Engineer: The target is the terminase small subunit from Mannheimia, possibly just one domain: MPRIRTETLTEKQEAFCIAYLECGNILKAYQSVNTGSMKPHSMRARASEMMNDYRVFNELKQLIRARKAKGERLPKFRKGSLMAEWLESNNLKNDP

The starting nanobody is: EVQLVESGGGLVRAGGSLRLSCAASLRSPSLYISFSGWFRQDPGKEREFVAAISEESDSTSYPDSVKGRFTISKDNARNAVYLQMNNLKPEDTAVYYCAVNVDETYELDPKYYWGQGTQVTVSS

Modelled complex:
């Protein structure tokens, strides 16, 4: 069954999710999908808005569960970040 | 370090309204809240996203289940965030948690801090 990414996610949001799951850093992931010139303060704010969109976070949860089902490892997320807290609460951290 | 205190929960009949408040205390002038939100949780289930607001852009986000009924707002002078909940339904019964993103540096992802929760019960 194909993955349902489609409700309200844009292509930019989808690309952000993929980039974030590769690097584990919100700002770097947003920078990798942002094609426009932007002041650093605005870049941080837009990256934060992207990560805190519930549709983006729900997509990340689905992608993480799929990666874990395939035995794939996740990048390290900063302790105390939203993703790190969710992984710990759901016992989804990388195995030793 | 951040401390969060939620208030405003309680028992209300279906169709009624409640306003939740969350007051944040930041321990350092170098810390600031970049995003505030509300989550809710029934026993045995994951915390469910309810509302978020960006401190920078004032952009808000809601899932379809509460859109049009709940409104998040903030008072930066008080470091407070509010959730106005209207037309409440029994399905909205849960413990509601305030959460904030706190930034320390530009390059590091923000940390999330959570309150202790406040119970909202909606009776038929």
């Amino acid at each position: 069954m194909p993955r349902i990414r489609t409700e309200t996610l844009t292509e930019k949001q989808e690309a952000f999710c993929i980039a974030y799951l590769e690097c584990g850093n919100i700002l770097k992931a947003y920078q990798s999908v942002n094609t426009g010139s932007m002041k650093p303060h605005s870049m941080r704010a837009r990256a934060s808005e992207m990560m805190n969109d519930y549709r983006v976070f729900n997509e990340l949860k689905q992608l993480i569960r799929a990666r874990k089902a395939k035995g794939e490892r996740l990048p390290k997320f900063r302790k105390g970040s939203l993703m790190a807290e969710w992984l710990e609460s759901n016992n989804l951290k990388n195995d030793p | 370090e951040v401390q969060l205190v939620e208030s405003g929960g309680g028992l209300v009949r279906a169709g009624g309204s409640l306003r939740l408040s969350c007051a944040a205390s930041l321990r350092s002038p170098s810390l600031y809240i970049s995003f505030s939100g509300w989550f809710r949780q029934d026993p045995g289930k994951e915390r469910e996203f309810v509302a978020a607001i960006s401190e920078e852009s004032d952009s808000t986000s809601y899932p379809d289940s509460v859109k049009g009924r709940f409104t998040i707002s903030k008072d930066n002078a008080r470091n407070a965030v509010y959730l106005q909940m209207n037309n409440l339904k029994p399905e909205d019964t849960a413990v509601y948690y305030c959460a904030v993103n706190v930034d320390e540096t530009y390059e590091l992802d923000p940390k999330y801090y959570w309150g202790q929760g406040t119970q909202v019960t909606v009776s038929s």

How does it sit?

Analyst: Every structure and change in binding here is predicted, not measured. Numbering is sequential along each chain.

The binder's CDR3 lies against target Asn25, Arg44 and Arg78, while CDR1 and CDR2 meet the helix carrying target His41, Glu49 and Asn52. In the framework, Glu46 pairs with target Lys61 and Arg65, and Phe49 and Pro63 rest against target Tyr54.

Engineer: What do S57G and E104N do in the opening round?

Analyst: The variant is far inferior to the start by the score. The edits remove CDR2's hydroxyl bonded to target Glu49 and CDR3's charge paired with target Arg78. Either loss could matter, but no reliable pose emerges.

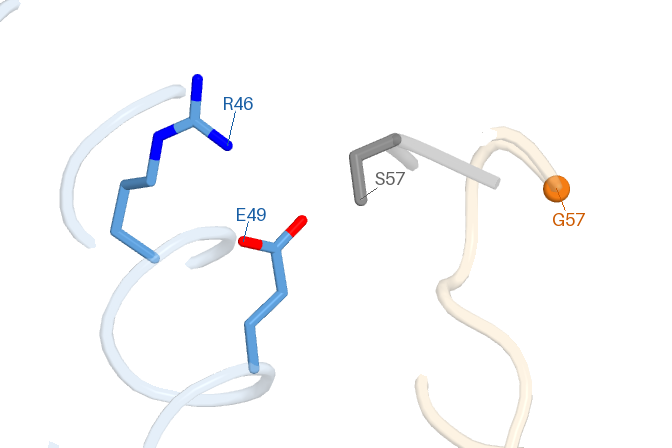
S57G is overlaid on the earlier pose near target Arg46 and Glu49, with the old side chain gray, the new orange and target residues blue. Throughout, dashed lines are the polar contacts of just the one model drawn; only those that persist from model to model count as bonds in the text.

Engineer: And F35Y with Y106D?

Analyst: That pair is inferior by the score. In CDR1, Phe35 lies against target Ser48, Glu49 and Asn52. In CDR3, Tyr106 contacts target Leu27, Pro40 and Arg44 and hydrogen-bonds to the Pro40 backbone. Aspartate probably cannot fill that space, though the new pose is uncertain.

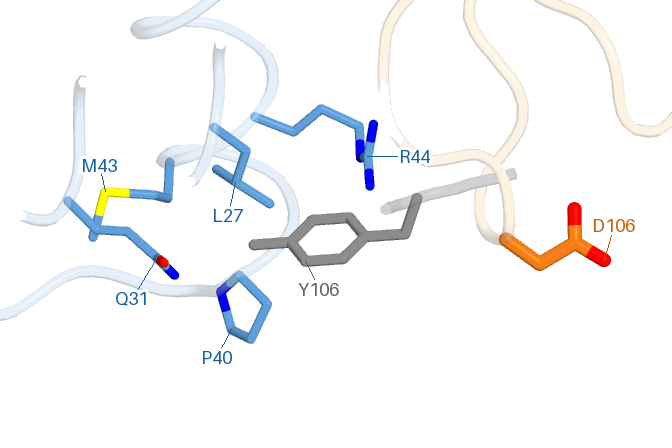
Y106D is shown with target Leu27, Pro40 and Arg44.

Engineer: What about Y106G and K111R?

Analyst: By the score, this is inferior to the running best. Glycine removes the tyrosine ring, and arginine keeps a positive charge where binder Lys111 already lies near target Arg78. The new contacts are unresolved.

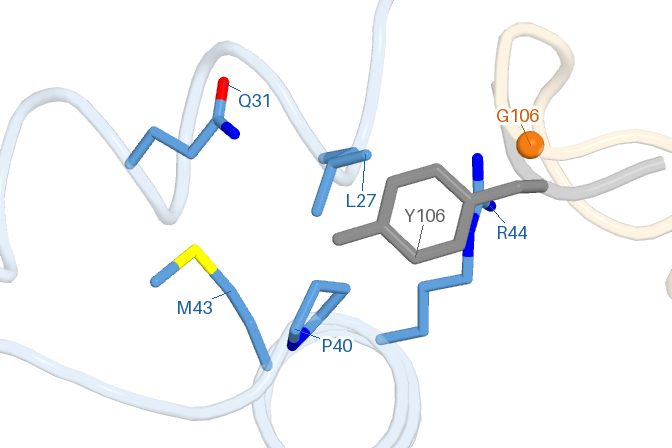
Y106G appears beside target Leu27, Pro40 and Arg44.

Engineer: Suppose Y106G comes with F35A?

Analyst: The result is far inferior by the score. Both loops give up an aromatic ring, so lost packing is a plausible cause, without a dependable pose to confirm it.

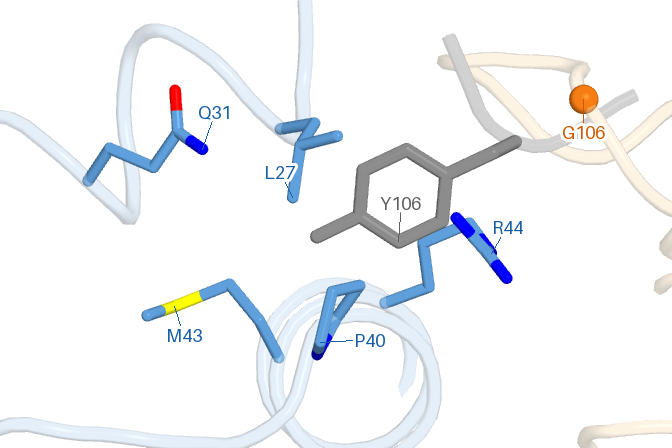
Target Pro40, Met43 and Arg44 are drawn around Y106G.

Engineer: And Y106G with S57T?

Analyst: It scores as far inferior. Threonine retains a hydroxyl that might reach target Glu49, but adds a branch, and the binder's Tyr106 ring is again missing. The variant cannot be placed with confidence.

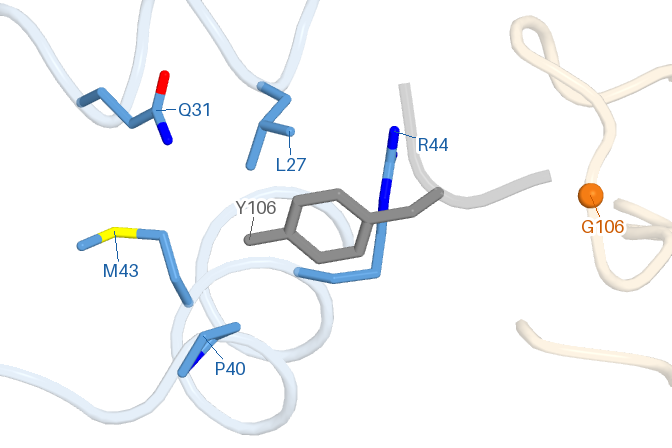
Y106G is overlaid on the earlier pose near target Leu27, Pro40 and Arg44.

Engineer: How do F35H, E56M and S61D fare?

Analyst: Together they are far inferior by the score. Histidine makes binder position 35 more polar, methionine cannot reproduce Glu56's hydrogen bond to target His41, and aspartate adds charge where Ser61 grazes target Tyr54. With no trustworthy pose, the cause stays open.

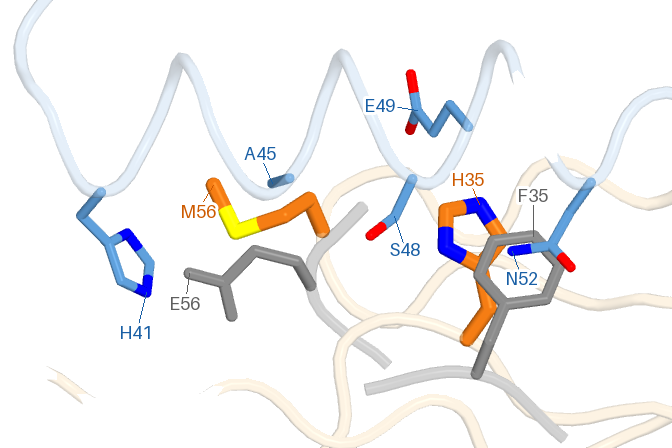
F35H and E56M are shown with target His41, Ala45, Glu49 and Asn52.

Engineer: What of S54Q, E56Q and L108G?

Analyst: The score is about level, so the start remains the running best. Binder Gln54 still contacts target Glu49, but Gln56 loses the bond to target His41, and Gly108 loses the backbone bond to target Arg44. A new salt bridge from binder Asp103 to that arginine may help compensate.

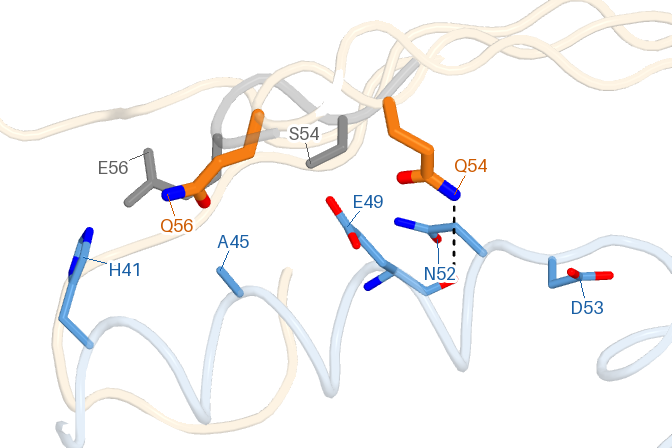
E56Q and S54Q appear near target His41, Ala45 and Glu49.

Engineer: And F35L with E56S?

Analyst: This variant is far inferior by the score. Leucine replaces the flat ring against the target helix, and serine may be too short to reach target His41. Its pose is uncertain, and neither edit can be singled out.

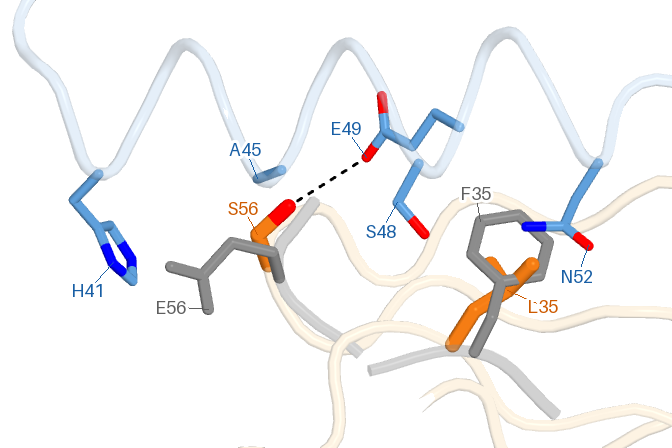
F35L and E56S are drawn with target His41, Ser48 and Asn52.

Engineer: What happens with Y106Q and D109Q?

Analyst: The score puts them as far inferior. Binder Asp109 hydrogen-bonds to target Asn25 and the Ile26 backbone, where a carboxylate may serve better than an amide. The binder also loses Tyr106's ring, and no reliable arrangement emerges.

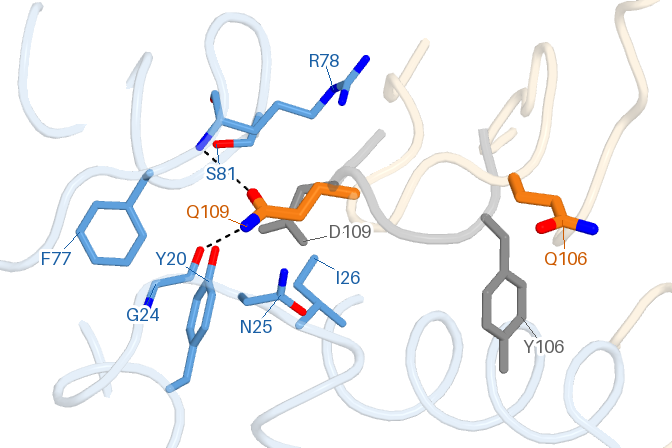
D109Q and Y106Q are shown with target Asn25, Ile26 and Arg78.

Engineer: How about Y106H and Y112L?

Analyst: They come out far inferior by the score. In CDR3, Tyr112 hydrogen-bonds to target Asn52 and rests against target Leu82. Both edits remove a hydroxyl and shorten a side chain, which may cost contacts, although the pose is unresolved.

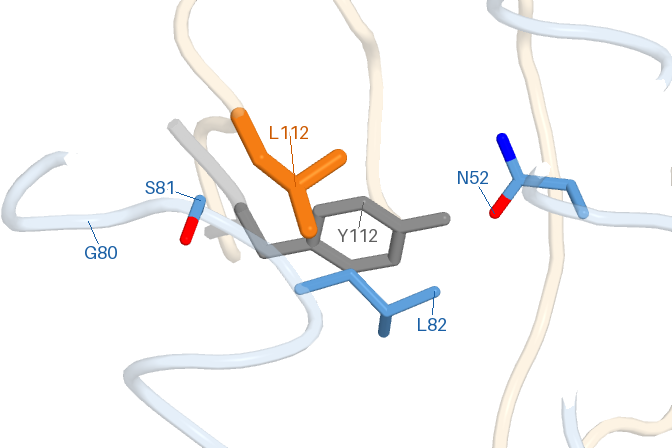
Y112L appears among target Asn52, Gly80 and Leu82.

Engineer: And S57R with Y112F?

Analyst: That pair is superior by the score and becomes the running best. Binder Arg57 turns a hydrogen bond with target Glu49 into a salt bridge, despite lying near target Arg46. Phe112 loses the bond to target Asn52 but keeps its contacts with target Gly80 and Leu82. The charge pair is a plausible source of the gain, though it is not isolated.

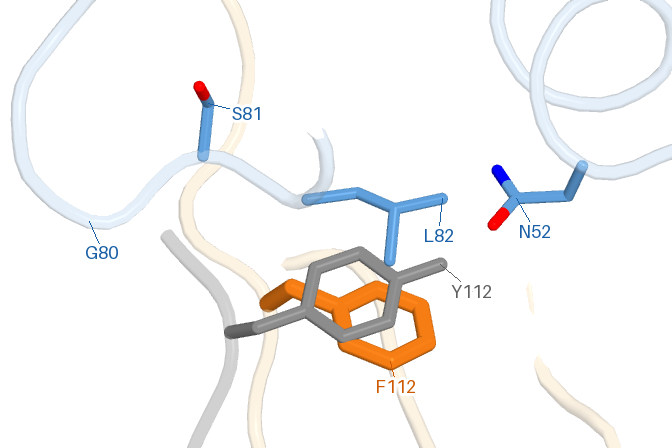
Y112F appears among target Asn52, Gly80 and Leu82.

Engineer: On that design, what do F35L and S59R do?

Analyst: They are superior by the score, and both carry forward. Leu35 touches target Asn52, as phenylalanine does in the preceding design. In CDR2, Arg59 replaces serine's hydrogen bond to target Glu49 with a salt bridge, and binder Ser54 gains a hydrogen bond there. Surrounding that acid seems favorable, and F35L is evidently tolerable in this company.

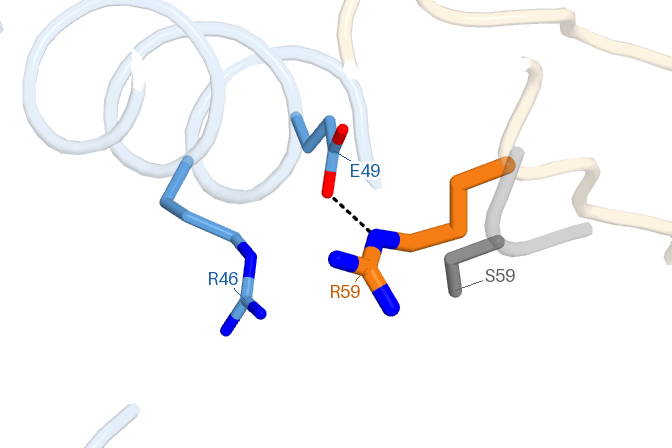
S59R is drawn with target Arg46 and Glu49.

Engineer: What about Y106F and L108S?

Analyst: By the score, the variant is far inferior. Phenylalanine lacks the hydroxyl for bonding to the target's Pro40 backbone, and serine offers less surface than Leu108 against target Arg78. Either might matter, but there is no dependable pose.

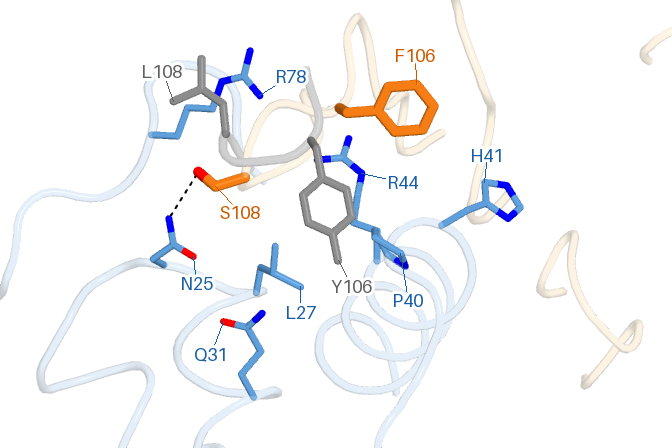
Y106F and L108S are shown with target Pro40, Arg44 and Arg78.

Engineer: And L35T with L108D?

Analyst: This is superior by the score, giving a new running best. Binder Thr35 adds a hydrogen bond to target Ser48, and Asp108 forms a salt bridge with target Arg78, so both polar replacements find partners. The pose also shifts: binder Ser34 bonds to target Ser48, and the framework gains contact with target Phe57 and Trp86, while binder Tyr106 loses its bond to target Pro40. The gain may be spread across these changes.

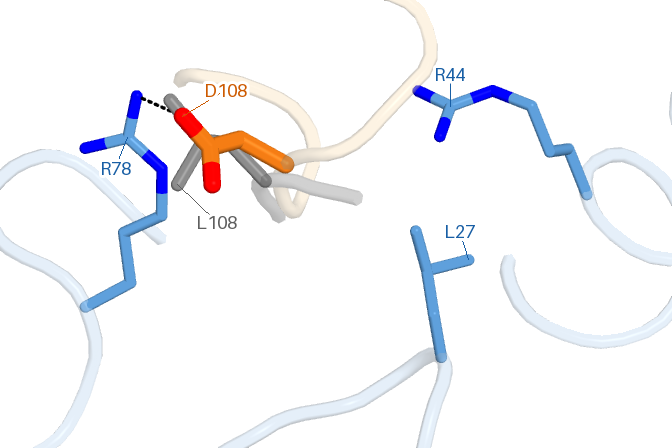
L108D appears near target Leu27, Arg44 and Arg78.

Engineer: How do S34I and P110F do?

Analyst: They are far inferior by the score. In CDR1, Ile34 trades the hydrogen bond to target Ser48 for packing. In CDR3, Phe110 presses against target Ile26, Leu27 and Arg44, whereas proline hardly meets the target. Framework Arg47 loses backbone bonds to target Trp86 and Asn90. The added bulk may disturb the fit, but the contacts do not clearly explain the drop.

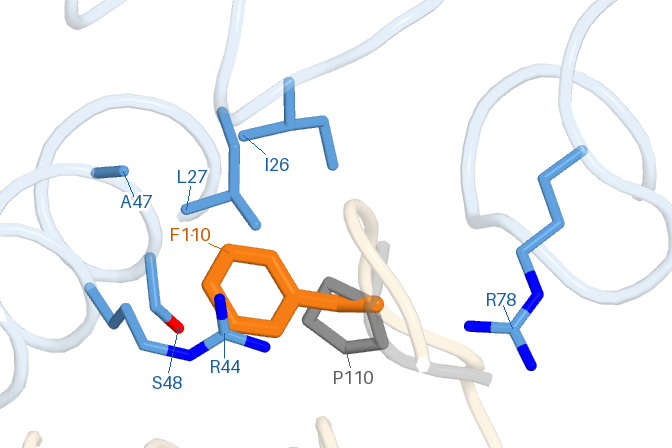
P110F is drawn among target Ile26, Leu27, Arg44 and Ser48.

Engineer: What of T35V, S54E and P110G?

Analyst: The score makes that set far inferior. Valine lacks Thr35's hydroxyl for target Ser48, and Glu54 puts a negative charge beside target Glu49 in place of a hydrogen bond. Glycine may also loosen CDR3. Any of these could contribute.

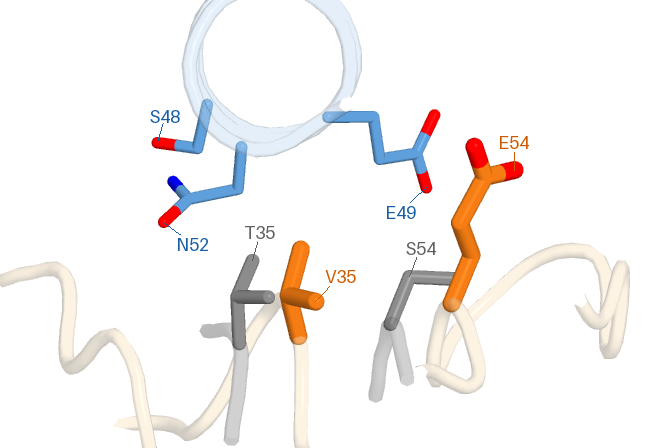
T35V and S54E are shown with target Ser48, Glu49 and Asn52.

Engineer: And T35A, E56D and R57S?

Analyst: These are far inferior by the score, with no reliable pose. They remove Thr35's hydroxyl and Arg57's charge for target Glu49. They also shorten binder Glu56, which in the running best pairs with target Arg46. Lost polar contacts are the likely cost.

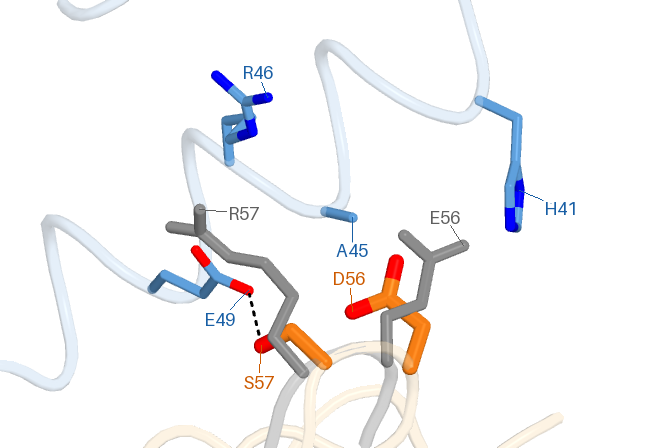
E56D and R57S appear with target His41, Arg46 and Glu49.

Engineer: What do S34L, D109E and F112Y give?

Analyst: A design superior by the score, and all are kept. Binder Leu34 exchanges a hydrogen bond for packing against target Arg44, Ala45 and Ser48. Glu109 keeps the charge and the bond to the target's Ile26 backbone, and restored Tyr112 bonds to target Asn52, as Thr35 now does too.

Isoleucine at binder position 34 touches the same residues in its round, and Arg47 loses the same bonds there. That points toward P110F or isoleucine's branching as the earlier problem, without settling which.

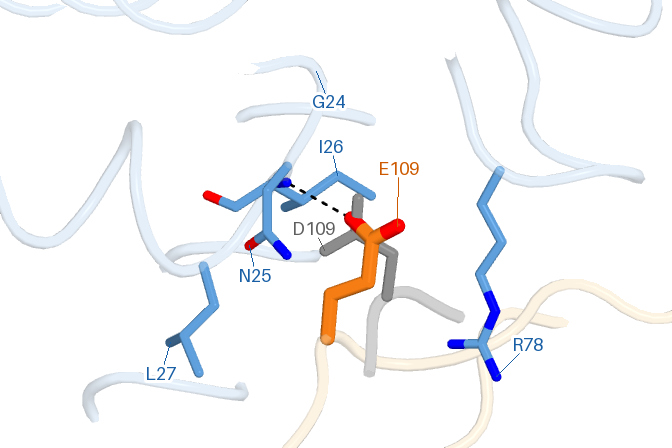
D109E is drawn with target Asn25, Ile26 and Arg78.

Engineer: Which design is best overall?

Analyst: This one, far superior to the start by the score and with a confidently predicted interface. It carries S34L, F35T, S57R, S59R, L108D and D109E: EVQLVESGGGLVRAGGSLRLSCAASLRSPSLYILTSGWFRQDPGKEREFVAAISEERDRTSYPDSVKGRFTISKDNARNAVYLQMNNLKPEDTAVYYCAVNVDETYEDEPKYYWGQGTQVTVSS

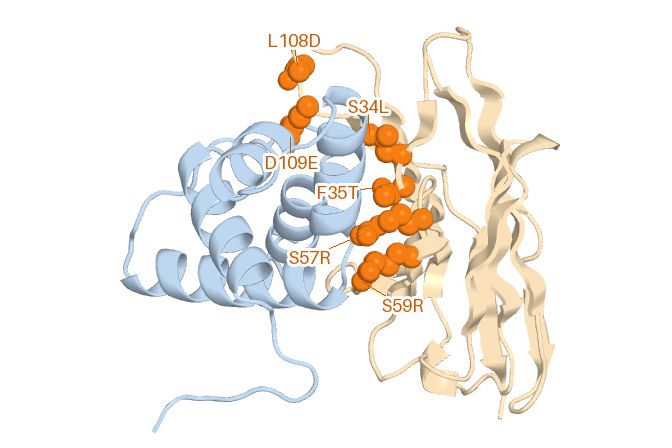
The whole complex shows the target in pale blue and the binder in pale orange, with side chains changed from the start as orange spheres.

Engineer: So what does this target want from a binder?

Analyst: The edits come in groups, so individual preferences are inferences. The predictions favor arginines at binder positions 57 and 59 and a small hydroxyl at 54, all around target Glu49. Along the same helix, they favor leucine at binder position 34 for packing, threonine at 35 for target Ser48 and Asn52, and an aromatic ring at 112 against target Leu82.

Acidic residues suit binder positions 108 and 109, near target Arg44 and Arg78, although Asp108's salt bridge is absent from the final model. Framework Glu46 and Phe49 supply charge pairing and aromatic packing in both the starting and final designs.

The predictions disfavor combinations that put an acid beside target Glu49, strip away that residue's partners or replace binder Pro110. Every variant replacing binder Tyr106 is also inferior, so they favor keeping it, even though its final hydrogen bond uses only the backbone.